# Fitting a minibinder to a Streptosporangiales transcriptional regulator

This site on a transcriptional regulator from Streptosporangiales poses a problem of mixed chemistry. Charged and polar side chains lie among aromatic rings, so a binder has to cover the rings while replacing the hydrogen bonds that their neighbours make with water.

Target sequence: MNLGPLERAIMDVIWDAQKSLLIREIQERLNDGAEKPLAYTTIQTVAERLVRKGLLSRAPERKAFRYGAARSRAEHLTELMLDALAESPDRSPVLSRFAQSVDLDDALRLLDELARRAGRGPAEQPPGWVPPPGQGD

Starting binder, an 84-residue helical minibinder: SLEERYRENAEAFARYFAENPEAGRELVRRAREAGRDELADALETFVSHVQAGMHDEEMIQKGITEEPEMFEPAYRLFEENGAQ

Folding the sequences together gives this model.
């Protein structure tokens, strides 16, 4: 995980806005109700670092840049999950523990997505499928 | 009005650094030699945006007020060489 607290806060503001923002607009959102307001140049400097990291893109608008997320929040979080998994020399126990820990609705959705990728149908689709009885293996 | 004079100075301030890239580089160098890396990064970013024409004059005015430690040496250099 390579995001500091301010970097995360800026990314969250931009992901939540679902559009590109000027630094002034990011500042307004970060400082809304904040006890210790952040300076414009602090946010600008960090946003430029996020551009160099490939997390933001920028485009000119009159006399300022607009900053937008280079990837959606889902795409970014997926990359983090894959990077974490890739750190393990043996992925089996990590995947097993994840499957045991994930909430049931998410597990069923993931099962459906994996079945679709493998060229099967949704998990509830195969004729004659029955749940294992929990015994015999 | 006072706000208008301050705004006019912010425009001239930005123009000075846009037209004099060596002045910006000198400020960054001084900050790094002083061990002020966060300040140097902020100065480098500000000067880079000013040189690209990407500066919001209202936010420069606000920066002068909000961050005197960053802007004081830059404004002094502008006053010595660009305002007169």
């Amino acid at each position: 995980m390579n995001l500091g607290p301010l970097e995360r806060a800026i990314m969250d503001v931009i992901w939540d806005a679902q559009k590109s923002l000027l630094i002034r607009e990011i500042q307004e959102r970060l400082n809304d109700g904040a006890e210790k307001p952040l300076a414009y140049t602090t946010i600008q400097t960090v946003a430029e670092r996020l551009v160099r990291k490939g997390l933001l893109s920028r485009a000119p608008e009159r006399k300022a840049f607009r900053y937008g997320a280079a990837r959606s929040r889902a795409e970014h979080l997926t990359e983090l999950m894959l990077d974490a998994l890739a750190e393990s020399p043996d992925r089996s126990p990590v995947l097993s523990r994840f499957a045991q820990s994930v909430d049931l609705d998410d597990a069923l959705r993931l099962l459906d997505e994996l079945a679709r990728r493998a060229g099967r149908g949704p998990a509830e689709q195969p004729p004659g499928w029955v749940p294992p009885p929990g015994q015999g293996d | 009005s006072l706000e208008e004079r301050y705004r006019e100075n912010a425009e001239a301030f930005a123009r000075y650094f846009a037209e004099n890239p060596e002045a910006g580089r000198e400020l960054v160098r001084r900050a790094r030699e002083a061990g002020r890396d966060e300040l140097a990064d902020a100065l480098e970013t500000f000067v880079s945006h000013v040189q690209a024409g990407m500066h919001d004059e209202e936010m420069i005015q606000k920066g002068i007020t909000e961050e005197p430690e960053m802007f004081e040496p830059a404004y002094r250099l502008f006053e010595e060489n660009g305002a007169q």

All structures and effects here come from computation, not experiment. Every replacement is in the binder, and each mutant is compared with the parent sequence, the best design up to that point.

## Helix 4 and its flanking loops

Against the target, the M59S, G63H, E67T mutant is predicted to perform far worse than the parent sequence. In the parent, M59 lies against target R24 and Y40, G63 has no steady partner, and E67 rests on target A39 while hydrogen bonding to target T41. The mutant has no reliable placement, so its contacts cannot single out a cause.

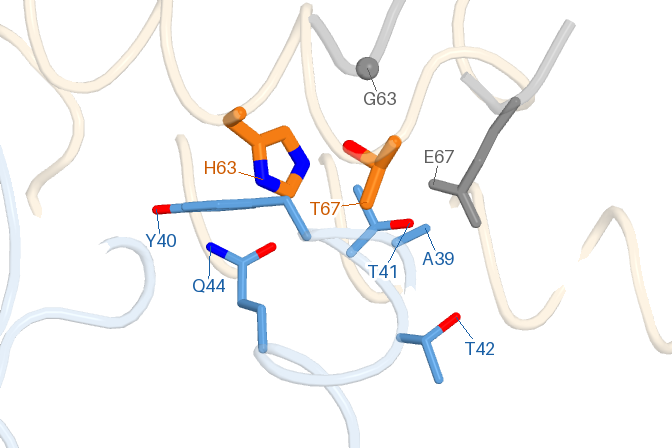
E67T and G63H overlaid on the parent's pose near target A39, Y40 and T41, with old side chains gray, new ones orange and target residues blue. Here and below, any dashes link polar atoms that lie close in one sampled model; the text goes by what most predictions agree on, which may be fewer bonds.

With F46D, M54L and E67Q, the binder is expected to grip the target far worse, and its position becomes uncertain. F46 in helix 3 only grazes target Q44, but the loop residue M54 nestles among target P60, K63, A64 and F65. Branched leucine may fit there less well than flexible methionine, though the other replacements could matter as much.

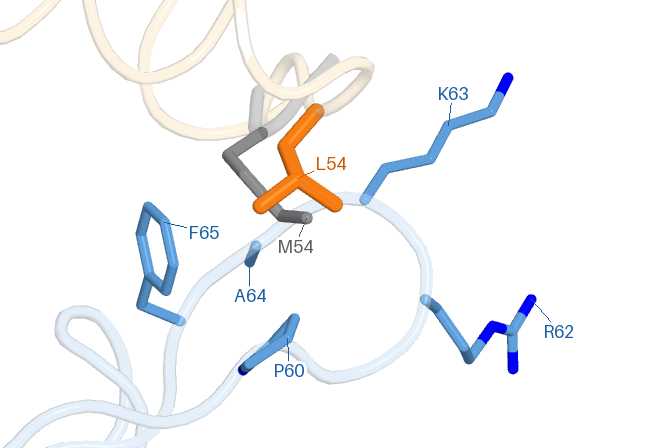
M54L beside target P60, K63, A64 and F65.

After S48E and E67T, predicted binding falls steeply, with no dependable pose. S48 in helix 3 has no steady target contact, so suspicion falls on position 67, where short, neutral threonine may miss glutamate's hydrogen bond to target T41.

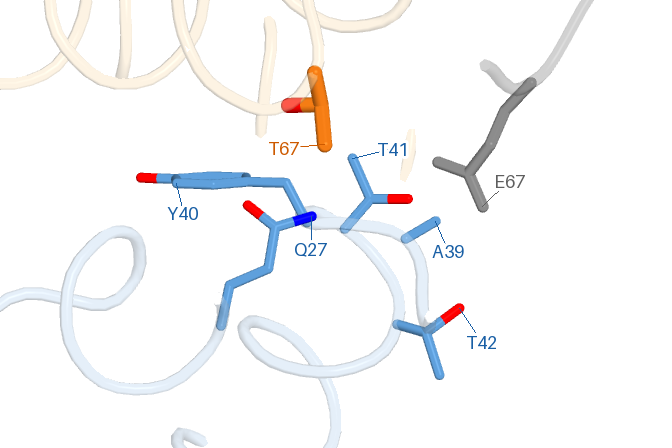
E67T overlaid on the parent's pose near target A39 and T41.

For this binder, S1G, R36E and M59F together hinder predicted binding. Only M59 touches the target steadily in the parent. A rigid ring may sit awkwardly between target R24 and Y40, but the model offers no clear arrangement to check.

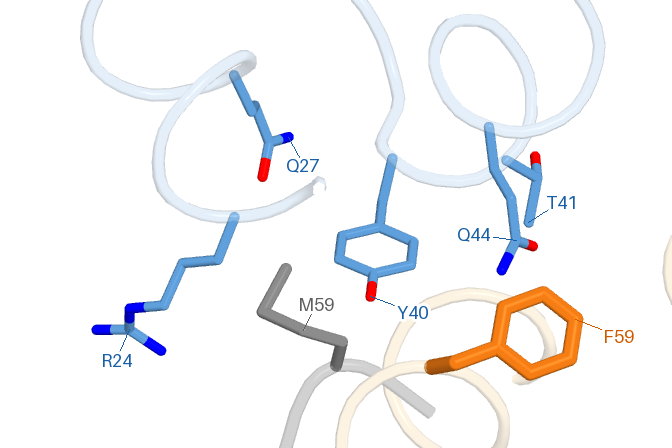
M59F beside target R24 and Y40.

Under D41Q and E66P, computed binding is far worse and the pose is unresolved. D41 in helix 3 brushes target T45 and R49, and E66 brushes target Q27, A39 and Y40. Both replacements remove a negative charge, and proline may also distort the end of helix 4.

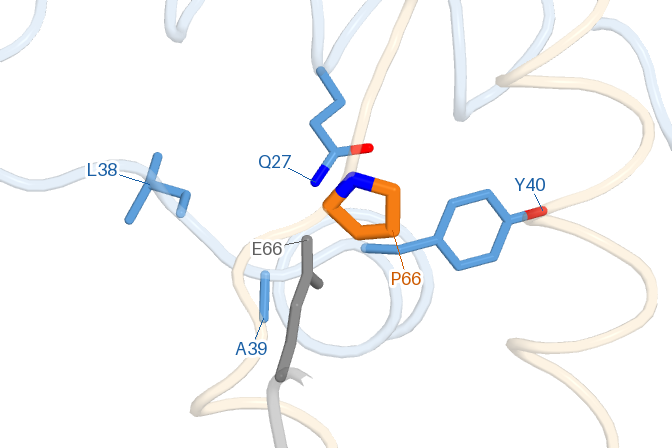
E66P overlaid on the parent's pose near target Q27, A39 and Y40.

## Helix 4 at target R24 and Y40

The M59E, I64V mutant is predicted to perform better than the parent sequence, and takes its place. Glutamate keeps methionine's contacts with target R24 and Y40, adding a salt bridge to R24 and hydrogen bonds to the R24 backbone and to Y40. Binder D56 also settles against target K63. Position 64 has no steady partner before or after, so the polar pairing at 59 is the likelier cause.

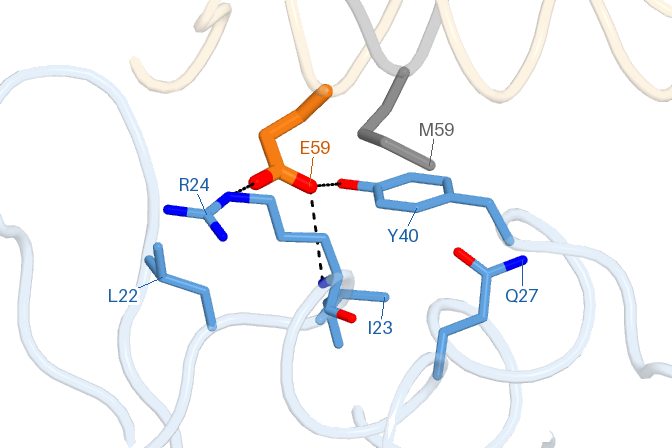
M59E beside target R24 and Y40.

With E59S and G63H, the modelled grip improves, and this mutant becomes the parent. Serine gives up target R24 but still touches and hydrogen bonds to Y40. Where glycine hardly reached, histidine lies against target Y40 and T41 and hydrogen bonds to T41 and Q44, plausibly repaying that loss. Binder K62 gains a hydrogen bond to target Q27, while E67 loses its bond to target T41 and H55 its packing against target K63.

S59 and H63 also appeared in the first mutant, which differs from this one only in having T67 and I64. That strengthens the case against E67T.

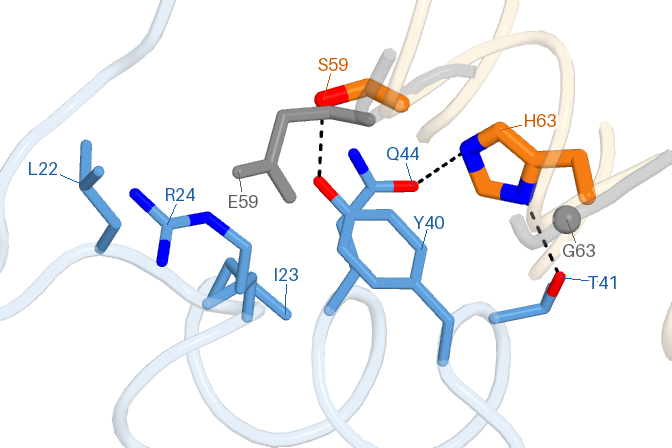
E59S and G63H beside target R24, Y40, T41 and Q44.

## Helix 3 and the loops at either end of helix 4

After A42M, F46M and E67H, predicted binding drops sharply and no settled pose emerges. In the parent, A42 skims target T41 and T45, F46 skims target Q44, and E67 rests on target A39. These modest contacts do not explain so large a loss.

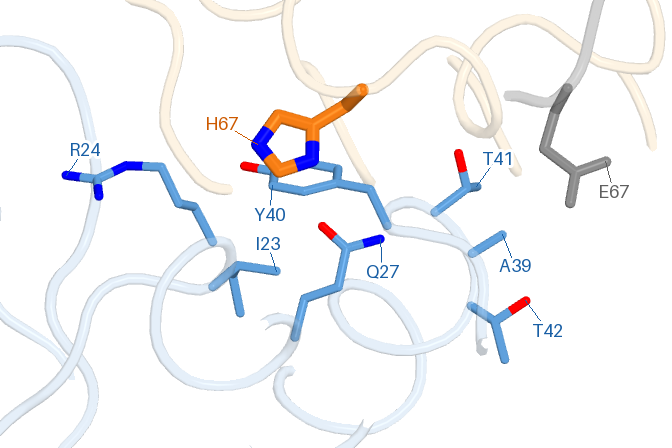
E67H overlaid on the parent's pose near target A39 and T41.

Together, L39Q, S48E and D56T help predicted binding, and all are carried forward. Positions 39 and 48 make no steady target contact in either form. D56 lay against target K63 and shared a backbone hydrogen bond with it, whereas threonine only grazes it. Binder S59 also loses its hydrogen bond to target Y40, and M70 its packing against target T41. The contacts do not account for the gain, but tolerance of S48E here again points to E67T in their earlier pairing.

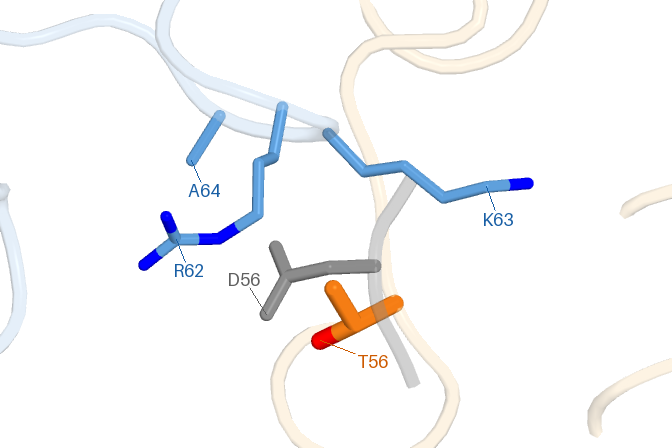
D56T beside target R62, K63 and A64.

Under M54L and H55A, computed binding is far worse, with no trustworthy placement. The parent's M54 fills the patch around target P60 and F65, while H55 forms a backbone hydrogen bond with target K63. Alanine could in principle keep that bond, so altered packing or loop shape seems the more likely problem.

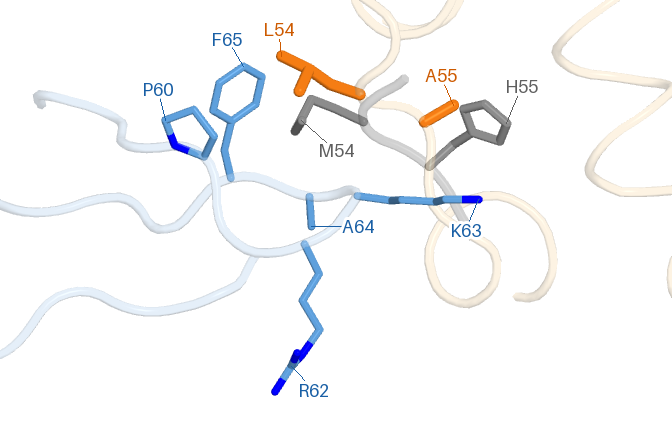
M54L and H55A beside target P60, K63, A64 and F65.

Against the target, the H49Y, E67D form is expected to perform far worse than the parent sequence, and its pose is uncertain. H49 in helix 3 hydrogen bonds to target Q44 and E48 and lies against both and target F65. Tyrosine may be too long for that arrangement, while aspartate keeps the charge at 67 but shortens its reach toward target A39.

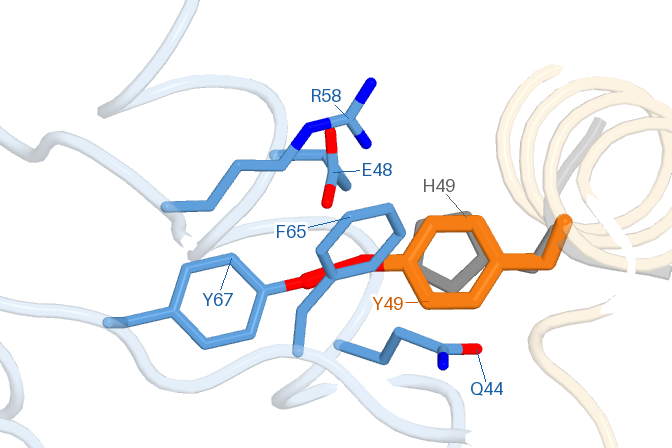
H49Y beside target Q44, E48 and F65.

## The face around target Y40, T41 and Q44

With E58Y and H63S, the predicted grip is far weaker. Tyrosine leans on target R24, which glutamate only brushed, and binder E66 gains contact with target A39. However, serine hardly reaches target Y40, T41 and Q44, losing histidine's packing and hydrogen bonds, and binder K62 lets go of target Q27. The vacated space at 63 probably outweighs the new contacts.

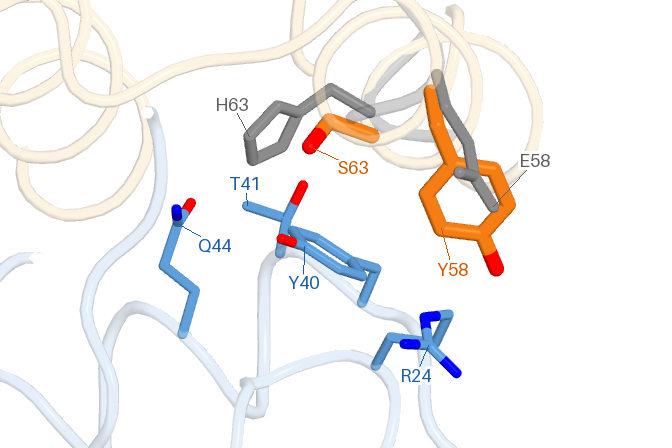
H63S and E58Y beside target R24, Y40, T41 and Q44.

After H49Q and H55Q, modelled binding is greatly reduced and the binder cannot be placed reliably. Glutamine can form hydrogen bonds, but lacks the ring that H49 sets against target Q44, E48 and F65. The second replacement may also disturb the loop's backbone bond to target K63.

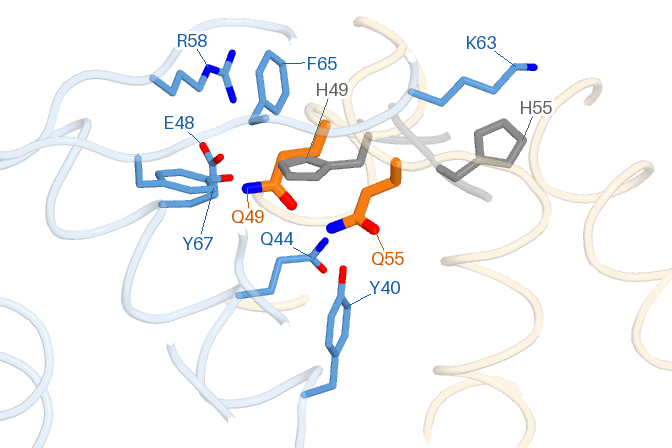
H49Q and H55Q overlaid on the parent's pose near target Q44, E48, K63 and F65.

For this binder, A42L with K62L greatly hinders predicted binding. L42 presses against target T41 and T45, which alanine only skimmed, and binder T45 gains contact with target T45. L62 still touches target Y40 but cannot make lysine's hydrogen bond to target Q27, and binder H63 loses its bond to target T41. Added nonpolar contact seems a poor exchange for those bonds.

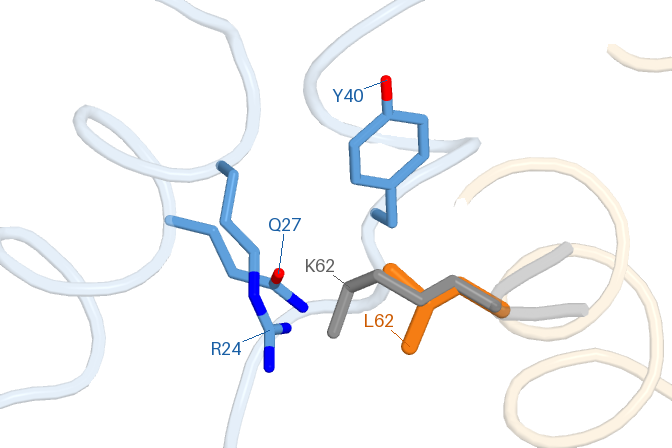
K62L beside target R24, Q27 and Y40.

Under M54L, T56D and H63F, computed binding is far worse, without a clear pose. T56D restores an earlier residue next to target K63, and M54L again alters the contact with target P60 and F65. Phenylalanine keeps a ring at 63 but cannot hydrogen bond to target T41 or Q44. Either M54L or H63F could explain the loss.

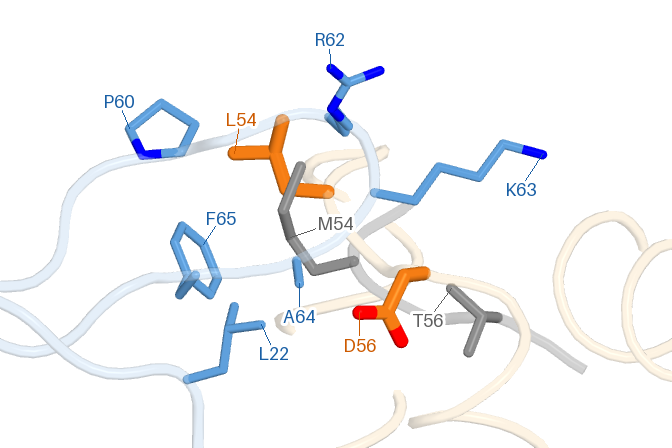
M54L and T56D beside target P60, K63 and F65.

The F46W, K62R, M70D form is predicted to perform far worse than the parent sequence, and finds no definite placement. F46 and M70 only graze target Q44 and T41, respectively, so replacing them may disturb the binder's own packing. Arginine keeps the charge at 62, but its broader tip may not suit lysine's place by target Q27 and Y40.

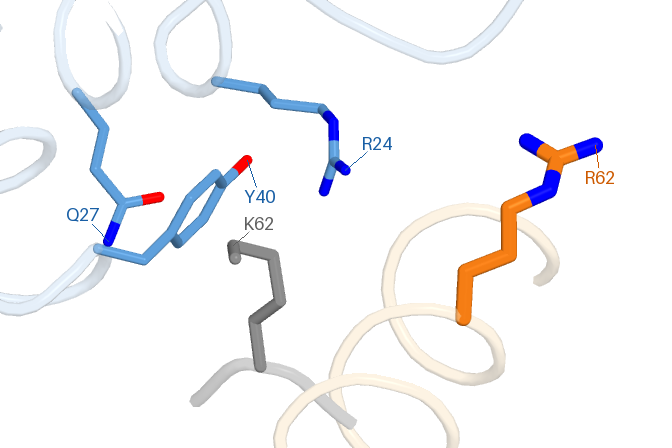
K62R overlaid on the parent's pose near target R24, Q27 and Y40.

## The interface as a whole

The best design carries L39Q, S48E, D56T, M59S, G63H and I64V. Its interface is modelled with confidence, and it is predicted to bind far better than the starting binder.

Final sequence: SLEERYRENAEAFARYFAENPEAGRELVRRAREAGRDEQADALETFVEHVQAGMHTEESIQKHVTEEPEMFEPAYRLFEENGAQ

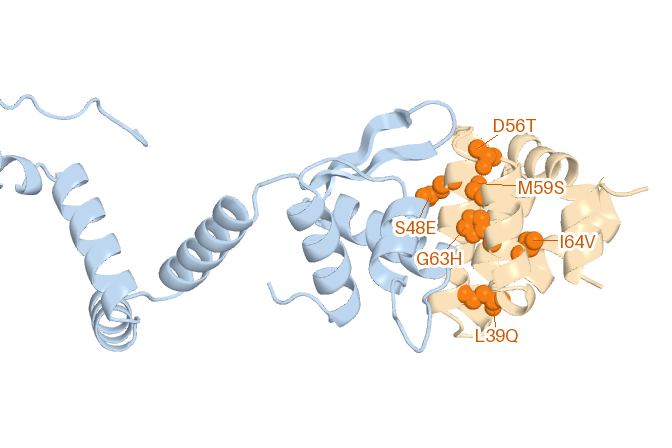
The final complex, with the target pale blue, the binder pale orange and side chains that differ from the start as orange spheres.

The predictions favor side chains that both pack and hydrogen bond. Binder H49 does this at target Q44 and E48, supported by binder T45, and H63 does it around target Y40, T41 and Q44. Nearby, they favor a polar residue at 59, lysine at 62 and glutamate at 66, the last two bonding to target Q27. In the loop, flexible M54 covers target P60 and F65 while the H55 backbone pairs with target K63. Binder D41 forms a salt bridge with target R49, E67 rests on target A39, and F71 on target T41.

Because replacements come in groups, individual effects remain inferences. Still, the predictions favor keeping F46, H49, M54 and E67, and disfavor shrinking H63, putting proline in helix 4, or trading hydrogen bonds at 62 and 63 for nonpolar bulk.